# Nanobody design against an Acidobacteriota anti-sigma factor antagonist

The target is an anti-sigma factor antagonist from Acidobacteriota, possibly a single domain of the full protein. Its site combines a largely hydrophobic helical surface with neighbouring loops that offer polar and aromatic side chains. All structures and changes in binding described here come from computation, not experiment.

Target sequence: MKCVVEQHEGFTIVRIEGRIDIGDGDIKLRHGVREAALFDCPGIILDFTKVTYMDSSGIGELVSIYSELQKSGKNMCLAHLNAKIYDLMTLTQLIAVLPVFDSVEDAMMTMIKAA

Starting nanobody: QVQLQESGGGLVQPGGSLRLSCAASGRILSIDIMSWFRQAPGKEREFVAVAIKAGGLTFYADSVQGRFTVSRDDAKNTVYLQMNSLKPEDTAVYYCAILARVGPDDPEIYWGQGTQVTVSS

Here is the predicted structure of the unmutated complex.
Amino acid sequence: MKCVVEQHEGFTIVRIEGRIDIGDGDIKLRHGVREAALFDCPGIILDFTKVTYMDSSGIGELVSIYSELQKSGKNMCLAHLNAKIYDLMTLTQLIAVLPVFDSVEDAMMTMIKAA
Amino acid sequence: QVQLQESGGGLVQPGGSLRLSCAASGRILSIDIMSWFRQAPGKEREFVAVAIKAGGLTFYADSVQGRFTVSRDDAKNTVYLQMNSLKPEDTAVYYCAILARVGPDDPEIYWGQGTQVTVSS
């Protein structure tokens, strides 16, 4: 699993490649998002374009990180989920908890409006 | 060959309580997510509650928040739904659904057959 933190037009984008699962992907996701949170930005966008799989440990980590960022006054959202991950989010109704967008561009547009 | 068996449904008066159970059987390596859905006559199936293995997380539909409690017993591959303060609008067939790994491939979603809950005076 790779996790690359980039800044783009005032937003921090965490580009994720590979599996978000127990033992490696979940840990790297937490560290990547905490690294991203050190930047002075209105929000953090998790780019799922190259995410291939996620398990319940990854879901639990997403919810935990989202709650942590909310307490510190930062927003977090997800972009570009594949069909399997979208179905997983629907099965758990986490799509109603975590902001999800079709693209990073849509996420940035929405977060600018909310800021 | 995963099979889900719901039980505990029945007829109850408004304000009453029921506890639903759903036991998963077959060759199951792990169950990541255990959820409850319901479907009333003439309506679409709707989410009720979910219990996620990682972090022990639970989440509820707004209509049942504070009245229903979901829990799981991973040793028995069983999910429970404690339903308190039942209302006529809770009348539905209740289904359990799980995300389970049964082999080396990625987990799949399995659905139960449903159990009827009727809340009527």

Numbering runs sequentially along each chain rather than following an antibody scheme. Initially, the binder's CDR1 and CDR2 lie over target S56, L91 and T92, its framework touches L91 and Q93, and CDR3 reaches R19 and Y53. Each round modifies the working design, the best so far, and is compared with it. Swaps always refer to the binder.

## Round 1: F59→L + D106→M

Binder F59 in CDR2 grazes target T92, while D106 in CDR3 forms a salt bridge with R19 and rests against Y53. The predicted effect is negative. No reliable pose emerges; losing the charge pair may contribute, but the swaps cannot be separated.

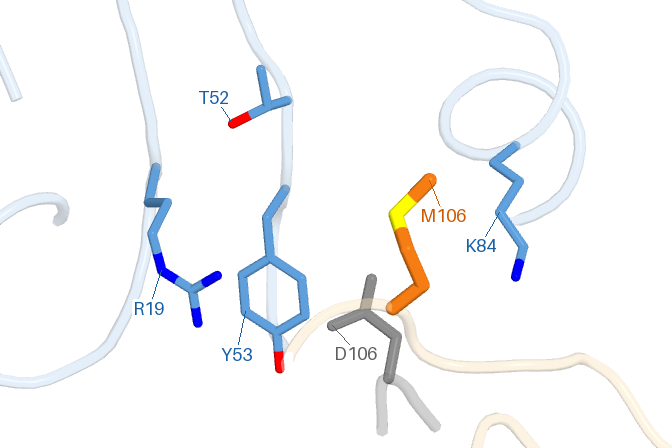
D106→M near target R19, T52, Y53 and K84, with the old side chain gray, the new one orange and target residues blue. The close-ups each come from a single predicted structure, whose polar contacts are dashed; the text goes by what most predictions agree on, which may be fewer bonds.

## Round 2: D32→N

In CDR1, D32 sits against target S56 and hydrogen-bonds to it. Changing acid to amide has a negative predicted effect. The complex cannot be placed confidently, and a possible reason is that asparagine accepts that hydrogen bond less well.

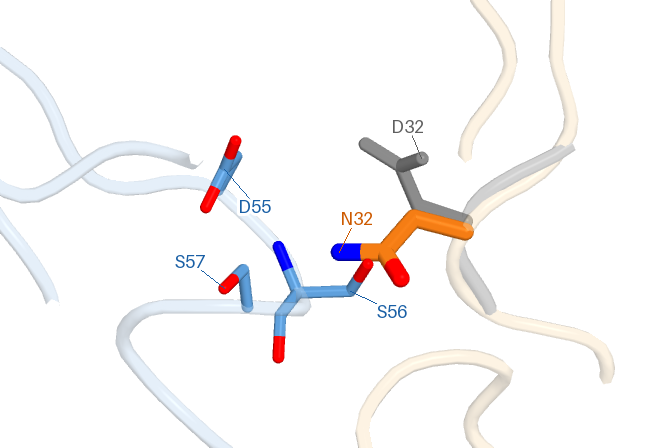
D32→N, overlaid on the earlier pose, beside target D55, S56 and S57.

## Round 3: S35→H + A97→Y + P107→I

Binder S35 (CDR1) and A97 (CDR3) brush target L91, and P107 (CDR3) lies against Y53. Together the swaps are predicted to be negative. The pose becomes uncertain, perhaps because two larger side chains crowd L91.

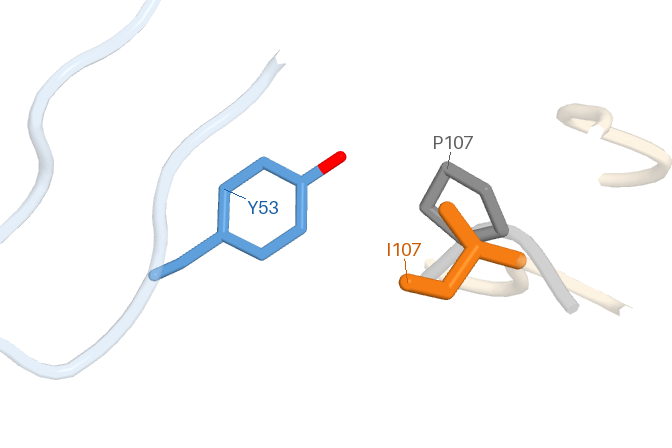
P107→I, overlaid on the earlier pose, beside target Y53.

## Round 4: I52→L + F59→W + R101→P

In CDR2, I52 lightly touches target S56, I59 and T92, and F59 just reaches T92. R101 in CDR3 hydrogen-bonds to Y53. The predicted effect is strongly positive, and all three swaps enter the working design.

Binder L52 now packs against target S56 and I59. W59 covers V63, T92 and L94 and hydrogen-bonds to the T92 backbone, while P101 makes no lasting contact. Binder D32 and A54 also gain hydrogen bonds to S56. Fuller coverage of the hydrophobic helices probably outweighs the lost arginine bond, though no swap can be credited alone.

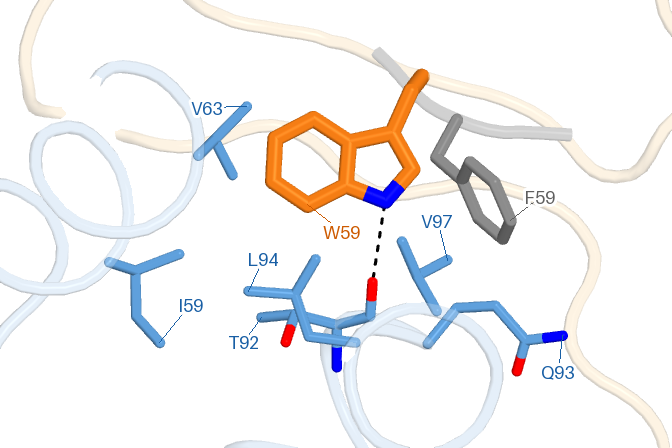
F59→W among target I59, V63, T92, Q93, L94 and V97.

## Round 5: L52→Y

Binder L52 fits against target S56 and I59. With tyrosine, the predicted effect is strongly negative. No dependable pose is found, suggesting that the ring is too large for this space.

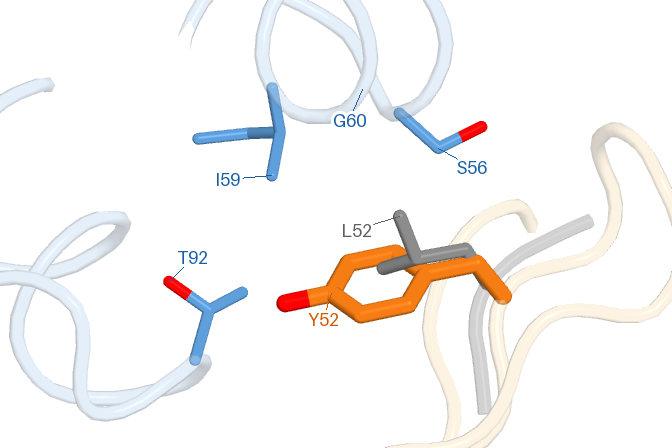
L52→Y, overlaid on the earlier pose, near target S56, I59, G60 and T92.

## Round 6: D32→K + L99→H + D105→T

Binder D32 hydrogen-bonds to the side chain and backbone of target S56, close to the like-charged D55. In CDR3, L99 skims M54, L88 and L91, and D105 has no steady partner. The set has a large negative predicted effect.

H99 packs on target L88 and T105 stays free, but K32 hardly reaches S56, and binder A54 loses its bond there too. Disrupting these bonds may cost more than removing the charge repulsion gains.

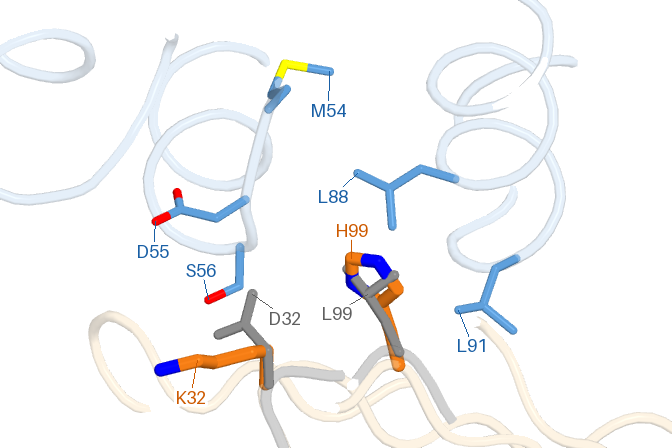
D32→K + L99→H near target M54, D55, S56, L88 and L91.

## Round 7: V50→L

V50 in CDR2 rests on target T92. Adding one carbon proves strongly negative in the prediction. The variant lacks a trustworthy pose, so the fit here is probably tight.

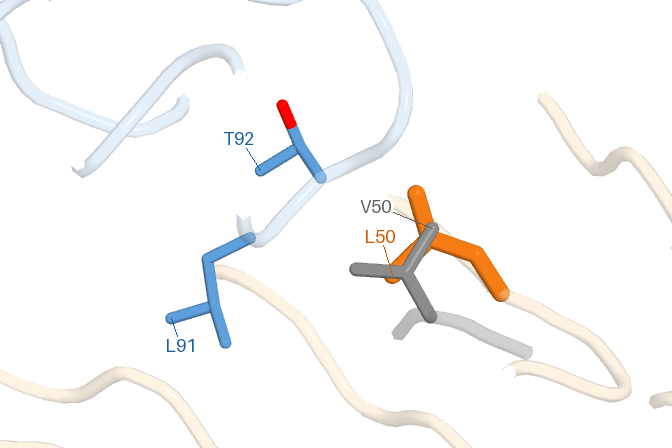
V50→L beside target L91 and T92.

## Round 8: D105→Q + P107→L

Binder D105 makes no stable contact, and P107 leans on target Y53. The predicted effect is neutral, and neither swap is kept. Q105 only grazes R19 and Y53, while L107 packs on Y53 as proline did, apparently adding little.

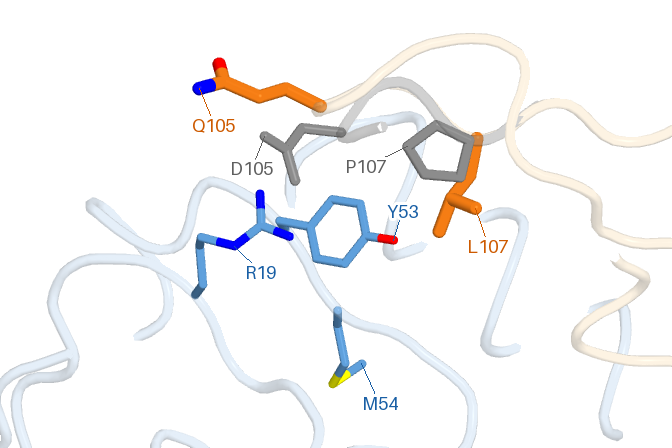
D105→Q + P107→L near target R19, Y53 and M54.

## Round 9: D32→N + L52→I + L57→F

Binder D32 bonds to target S56, L52 contacts S56 and I59, and L57 in CDR2 brushes G60. The predicted effect is sharply negative. With no reliable pose, the cause is unclear, although D32→N was already unfavourable alone.

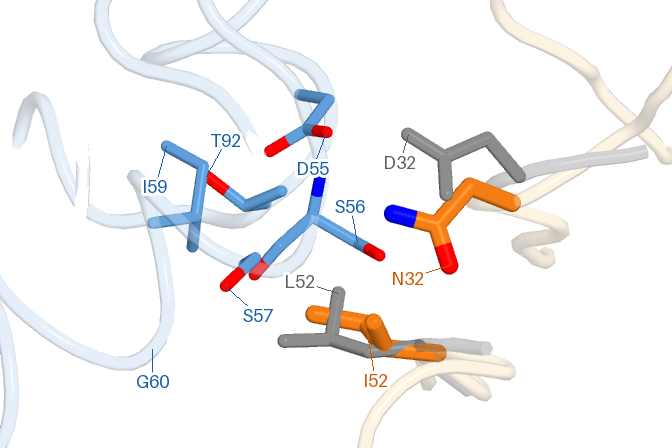
D32→N + L52→I, overlaid on the earlier pose, near target D55, S56, S57, I59, G60 and T92.

## Round 10: A54→T + W59→L + A97→Y

Binder A54 in CDR2 sits against target S56 and S57, its backbone bonded to S56. W59 spans V63, T92 and L94, and A97 just touches L91. A large negative effect is predicted. The pose is unresolved; leucine lacks tryptophan's breadth and hydrogen-bond donor, but either enlarged alanine could also interfere.

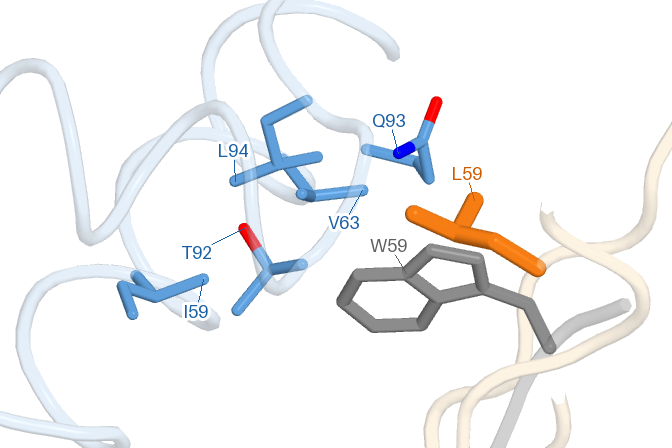
W59→L among target I59, V63, T92, Q93 and L94.

## Round 11: L99→Q + P107→D

Binder L99 lightly contacts target M54, L88 and L91, while P107 packs on Y53. Here the predicted effect is positive, and both swaps are carried forward.

Q99 remains loosely placed by L88 and L91. D107 keeps the Y53 packing, hydrogen-bonds to that tyrosine and bonds to target K84 through its own backbone. Binder I33 also gains L88, and W59 gains I59. Better anchoring of CDR3 is a plausible explanation.

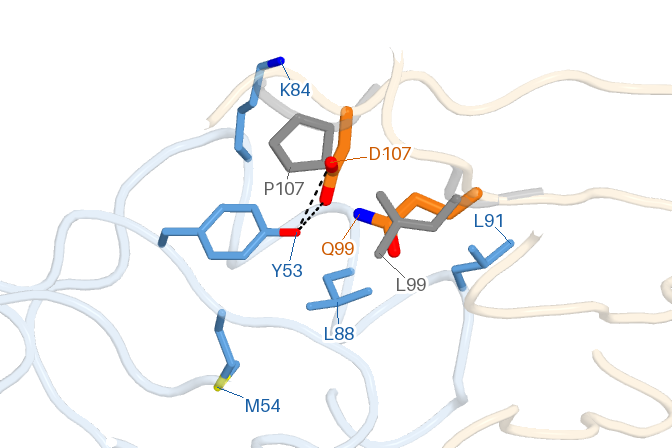
L99→Q + P107→D near target Y53, M54, K84, L88 and L91.

## Round 12: S35→T + L52→F

Binder S35 now packs on target L91 and hydrogen-bonds to its backbone, while L52 meets S56 and I59. The pair's predicted effect is strongly negative.

T35 preserves serine's contacts and F52 adds T92, but binder W59 loses target I59. As with tyrosine, a ring at 52 may crowd its neighbours, though threonine could share the blame.

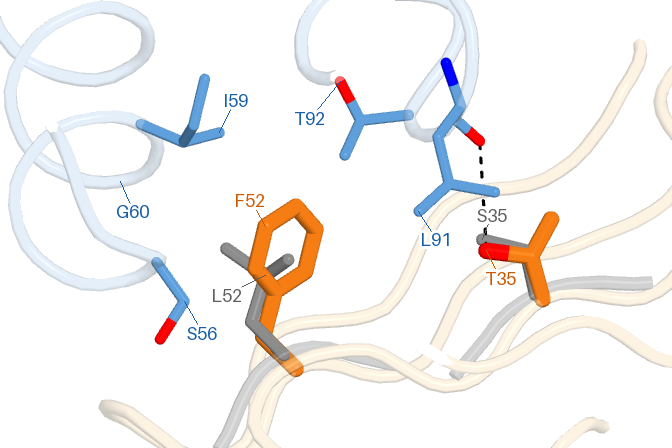
S35→T + L52→F near target S56, I59, G60, L91 and T92.

## Round 13: D32→Y + L57→T

Binder D32 holds target S56 through hydrogen bonds, and L57 barely reaches G60. The prediction shows a large negative effect.

The pose shifts, with Y32 only grazing S56 and T57 meeting V63. Binder I31 picks up target I22, D55 and S56, but I33 leaves L91 and T92, and S35 loses its L91 bond. The new contacts seem a poor exchange for that central grip.

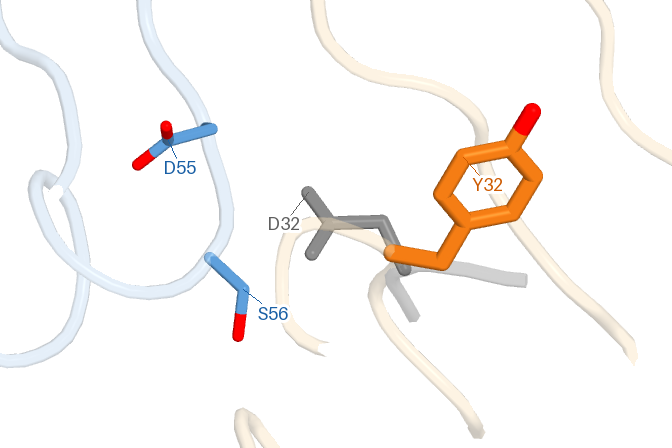
D32→Y beside target D55 and S56.

## Round 14: D107→F

Binder D107 packs on and hydrogen-bonds to target Y53, with its backbone bonded to K84. Phenylalanine gives a positive predicted effect and joins the working design.

F107 retains the backbone bond and packs against Y53, K84 and L88, while binder Q99 settles onto L88. Filling this largely nonpolar space appears more valuable than the hydrogen bond to Y53.

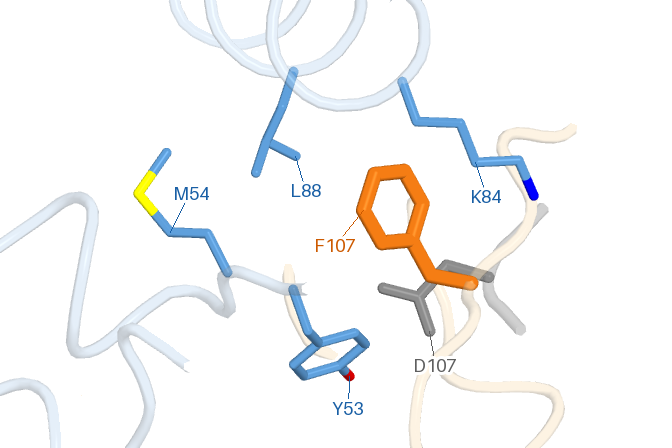
D107→F among target Y53, M54, K84 and L88.

## Round 15: D32→Y

Binder D32 still bonds to target S56, near the acidic D55. The predicted effect is about nil, so aspartate stays.

Y32 instead hydrogen-bonds to Y53 and packs on Y53 and D55, and CDR3 gains contacts with M54, I85 and L88. These may offset the lost S56 bonds. The drop in round 13 could therefore reflect L57→T or the different residue then at 107.

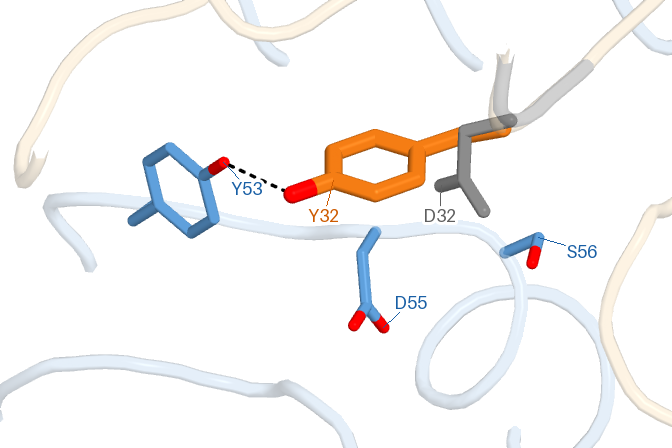
D32→Y near target Y53, D55 and S56.

## Round 16: V50→Y

Binder V50 lies against target T92. The effect of tyrosine is predicted to be strongly negative. Y50 still touches T92, but binder I33 loses S56, F47 loses T92 and W59 loses I59. Together with round 7, this suggests that extra bulk here pries neighbouring contacts apart.

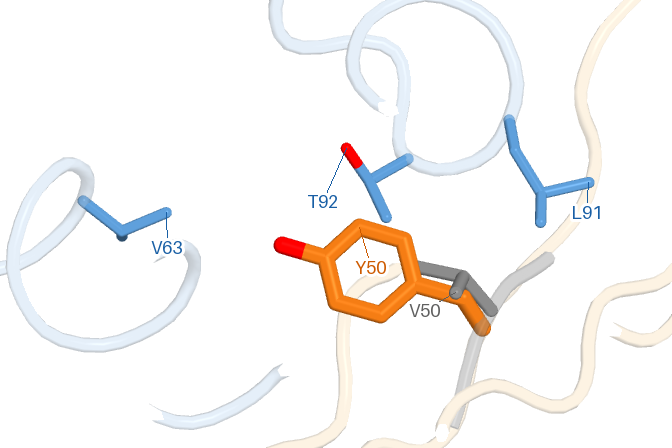
V50→Y near target V63, L91 and T92.

## Round 17: F107→L

Binder F107 contacts target Y53, K84 and L88. For leucine, the predicted effect is negative. L107 keeps only Y53, the backbone bond to K84 disappears, and binder Q99 no longer packs on L88. Hydrophobicity alone seems insufficient without the ring's reach.

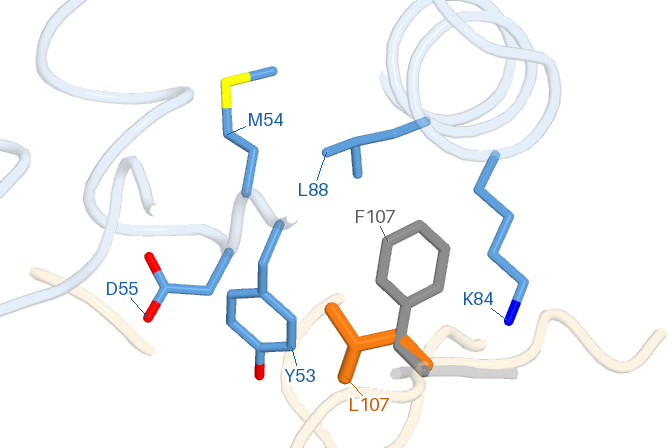
F107→L among target Y53, M54, D55, K84 and L88.

## Round 18: I33→Y + Q99→I

I33 in CDR1 packs against target S56, L88, L91 and T92, and binder Q99 against L88. The combined predicted effect is heavily negative.

I99 touches L88 and L91. Y33 gives up L91, reaches D55 and I59, and hydrogen-bonds to the D55 and S56 backbone, while binder D32 loses its S56 bonds. Tyrosine may be displacing existing interactions, although it is not tested alone.

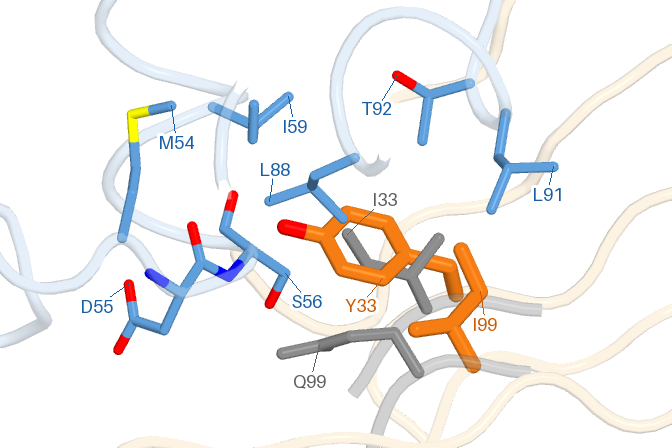
I33→Y + Q99→I near target M54, D55, S56, I59, L88, L91 and T92.

## Round 19: I98→F + D106→E

In CDR3, I98 grazes target L91, and D106 now forms a salt bridge with K84. The predicted effect is neutral, and the working design stands. F98 makes no lasting contact and E106 only brushes Y53 and K84. New packing of binder Q99 on L91 and D105 on Y53 may compensate for the lost bridge.

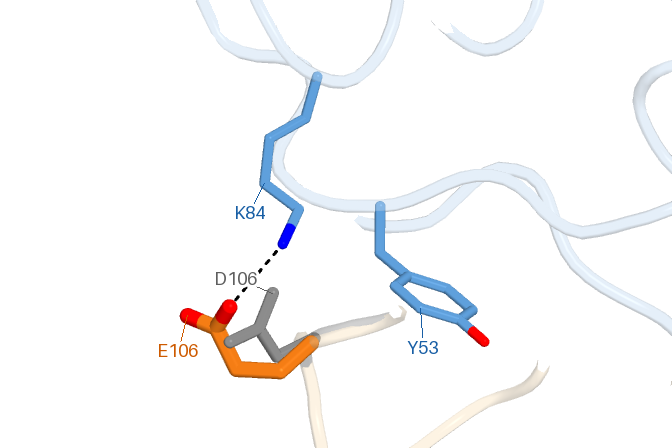
D106→E beside target Y53 and K84.

## The resulting design

The best design comes from round 14 and carries I52→L + F59→W + L99→Q + R101→P + P107→F. It is predicted to bind far better than the start, with a confidently modelled interface.

Final sequence: QVQLQESGGGLVQPGGSLRLSCAASGRILSIDIMSWFRQAPGKEREFVAVALKAGGLTWYADSVQGRFTVSRDDAKNTVYLQMNSLKPEDTAVYYCAIQAPVGPDDFEIYWGQGTQVTVSS

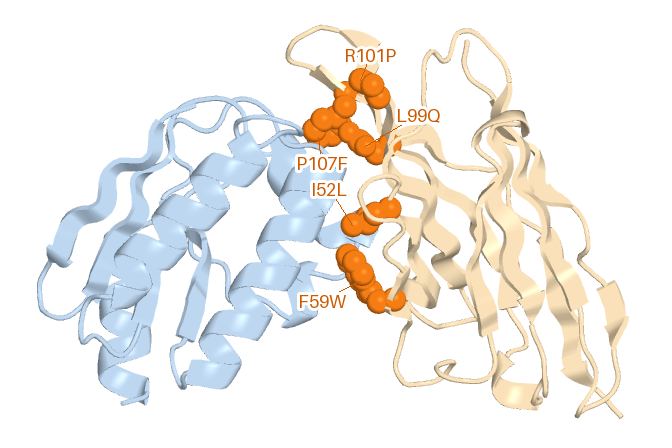
The final complex, with the target pale blue, the binder pale orange and side chains changed from the start as orange spheres.

## What this target wants from a binder

The predictions favor close packing over the target's helices. Binder I33, S35, F37, F47 and V50 gather around target L91 and T92, with L52 against S56 and I59. Keep 50 as small as valine and 52 aliphatic. Large rings are favored at two other positions: tryptophan at 59, covering target I59, V63, T92 and L94, and phenylalanine at 107, spanning Y53, K84 and L88.

Polar contacts border this core. Binder D32 and the A54 backbone bond to target S56, though tyrosine at 32 can do about as well through other contacts. In CDR3, D105 pairs with target R19, and D106 and E108 with K84, but swaps at 105 and 106 suggest some latitude.

Avoid extra bulk at binder 50, aromatics at 52, asparagine at 32 and trading F107 for leucine. Lysine at 32, leucine at 59 and enlargements at 33, 35, 54 and 97 also fare poorly in the predictions, but only in combination with other swaps, so those warnings are less certain.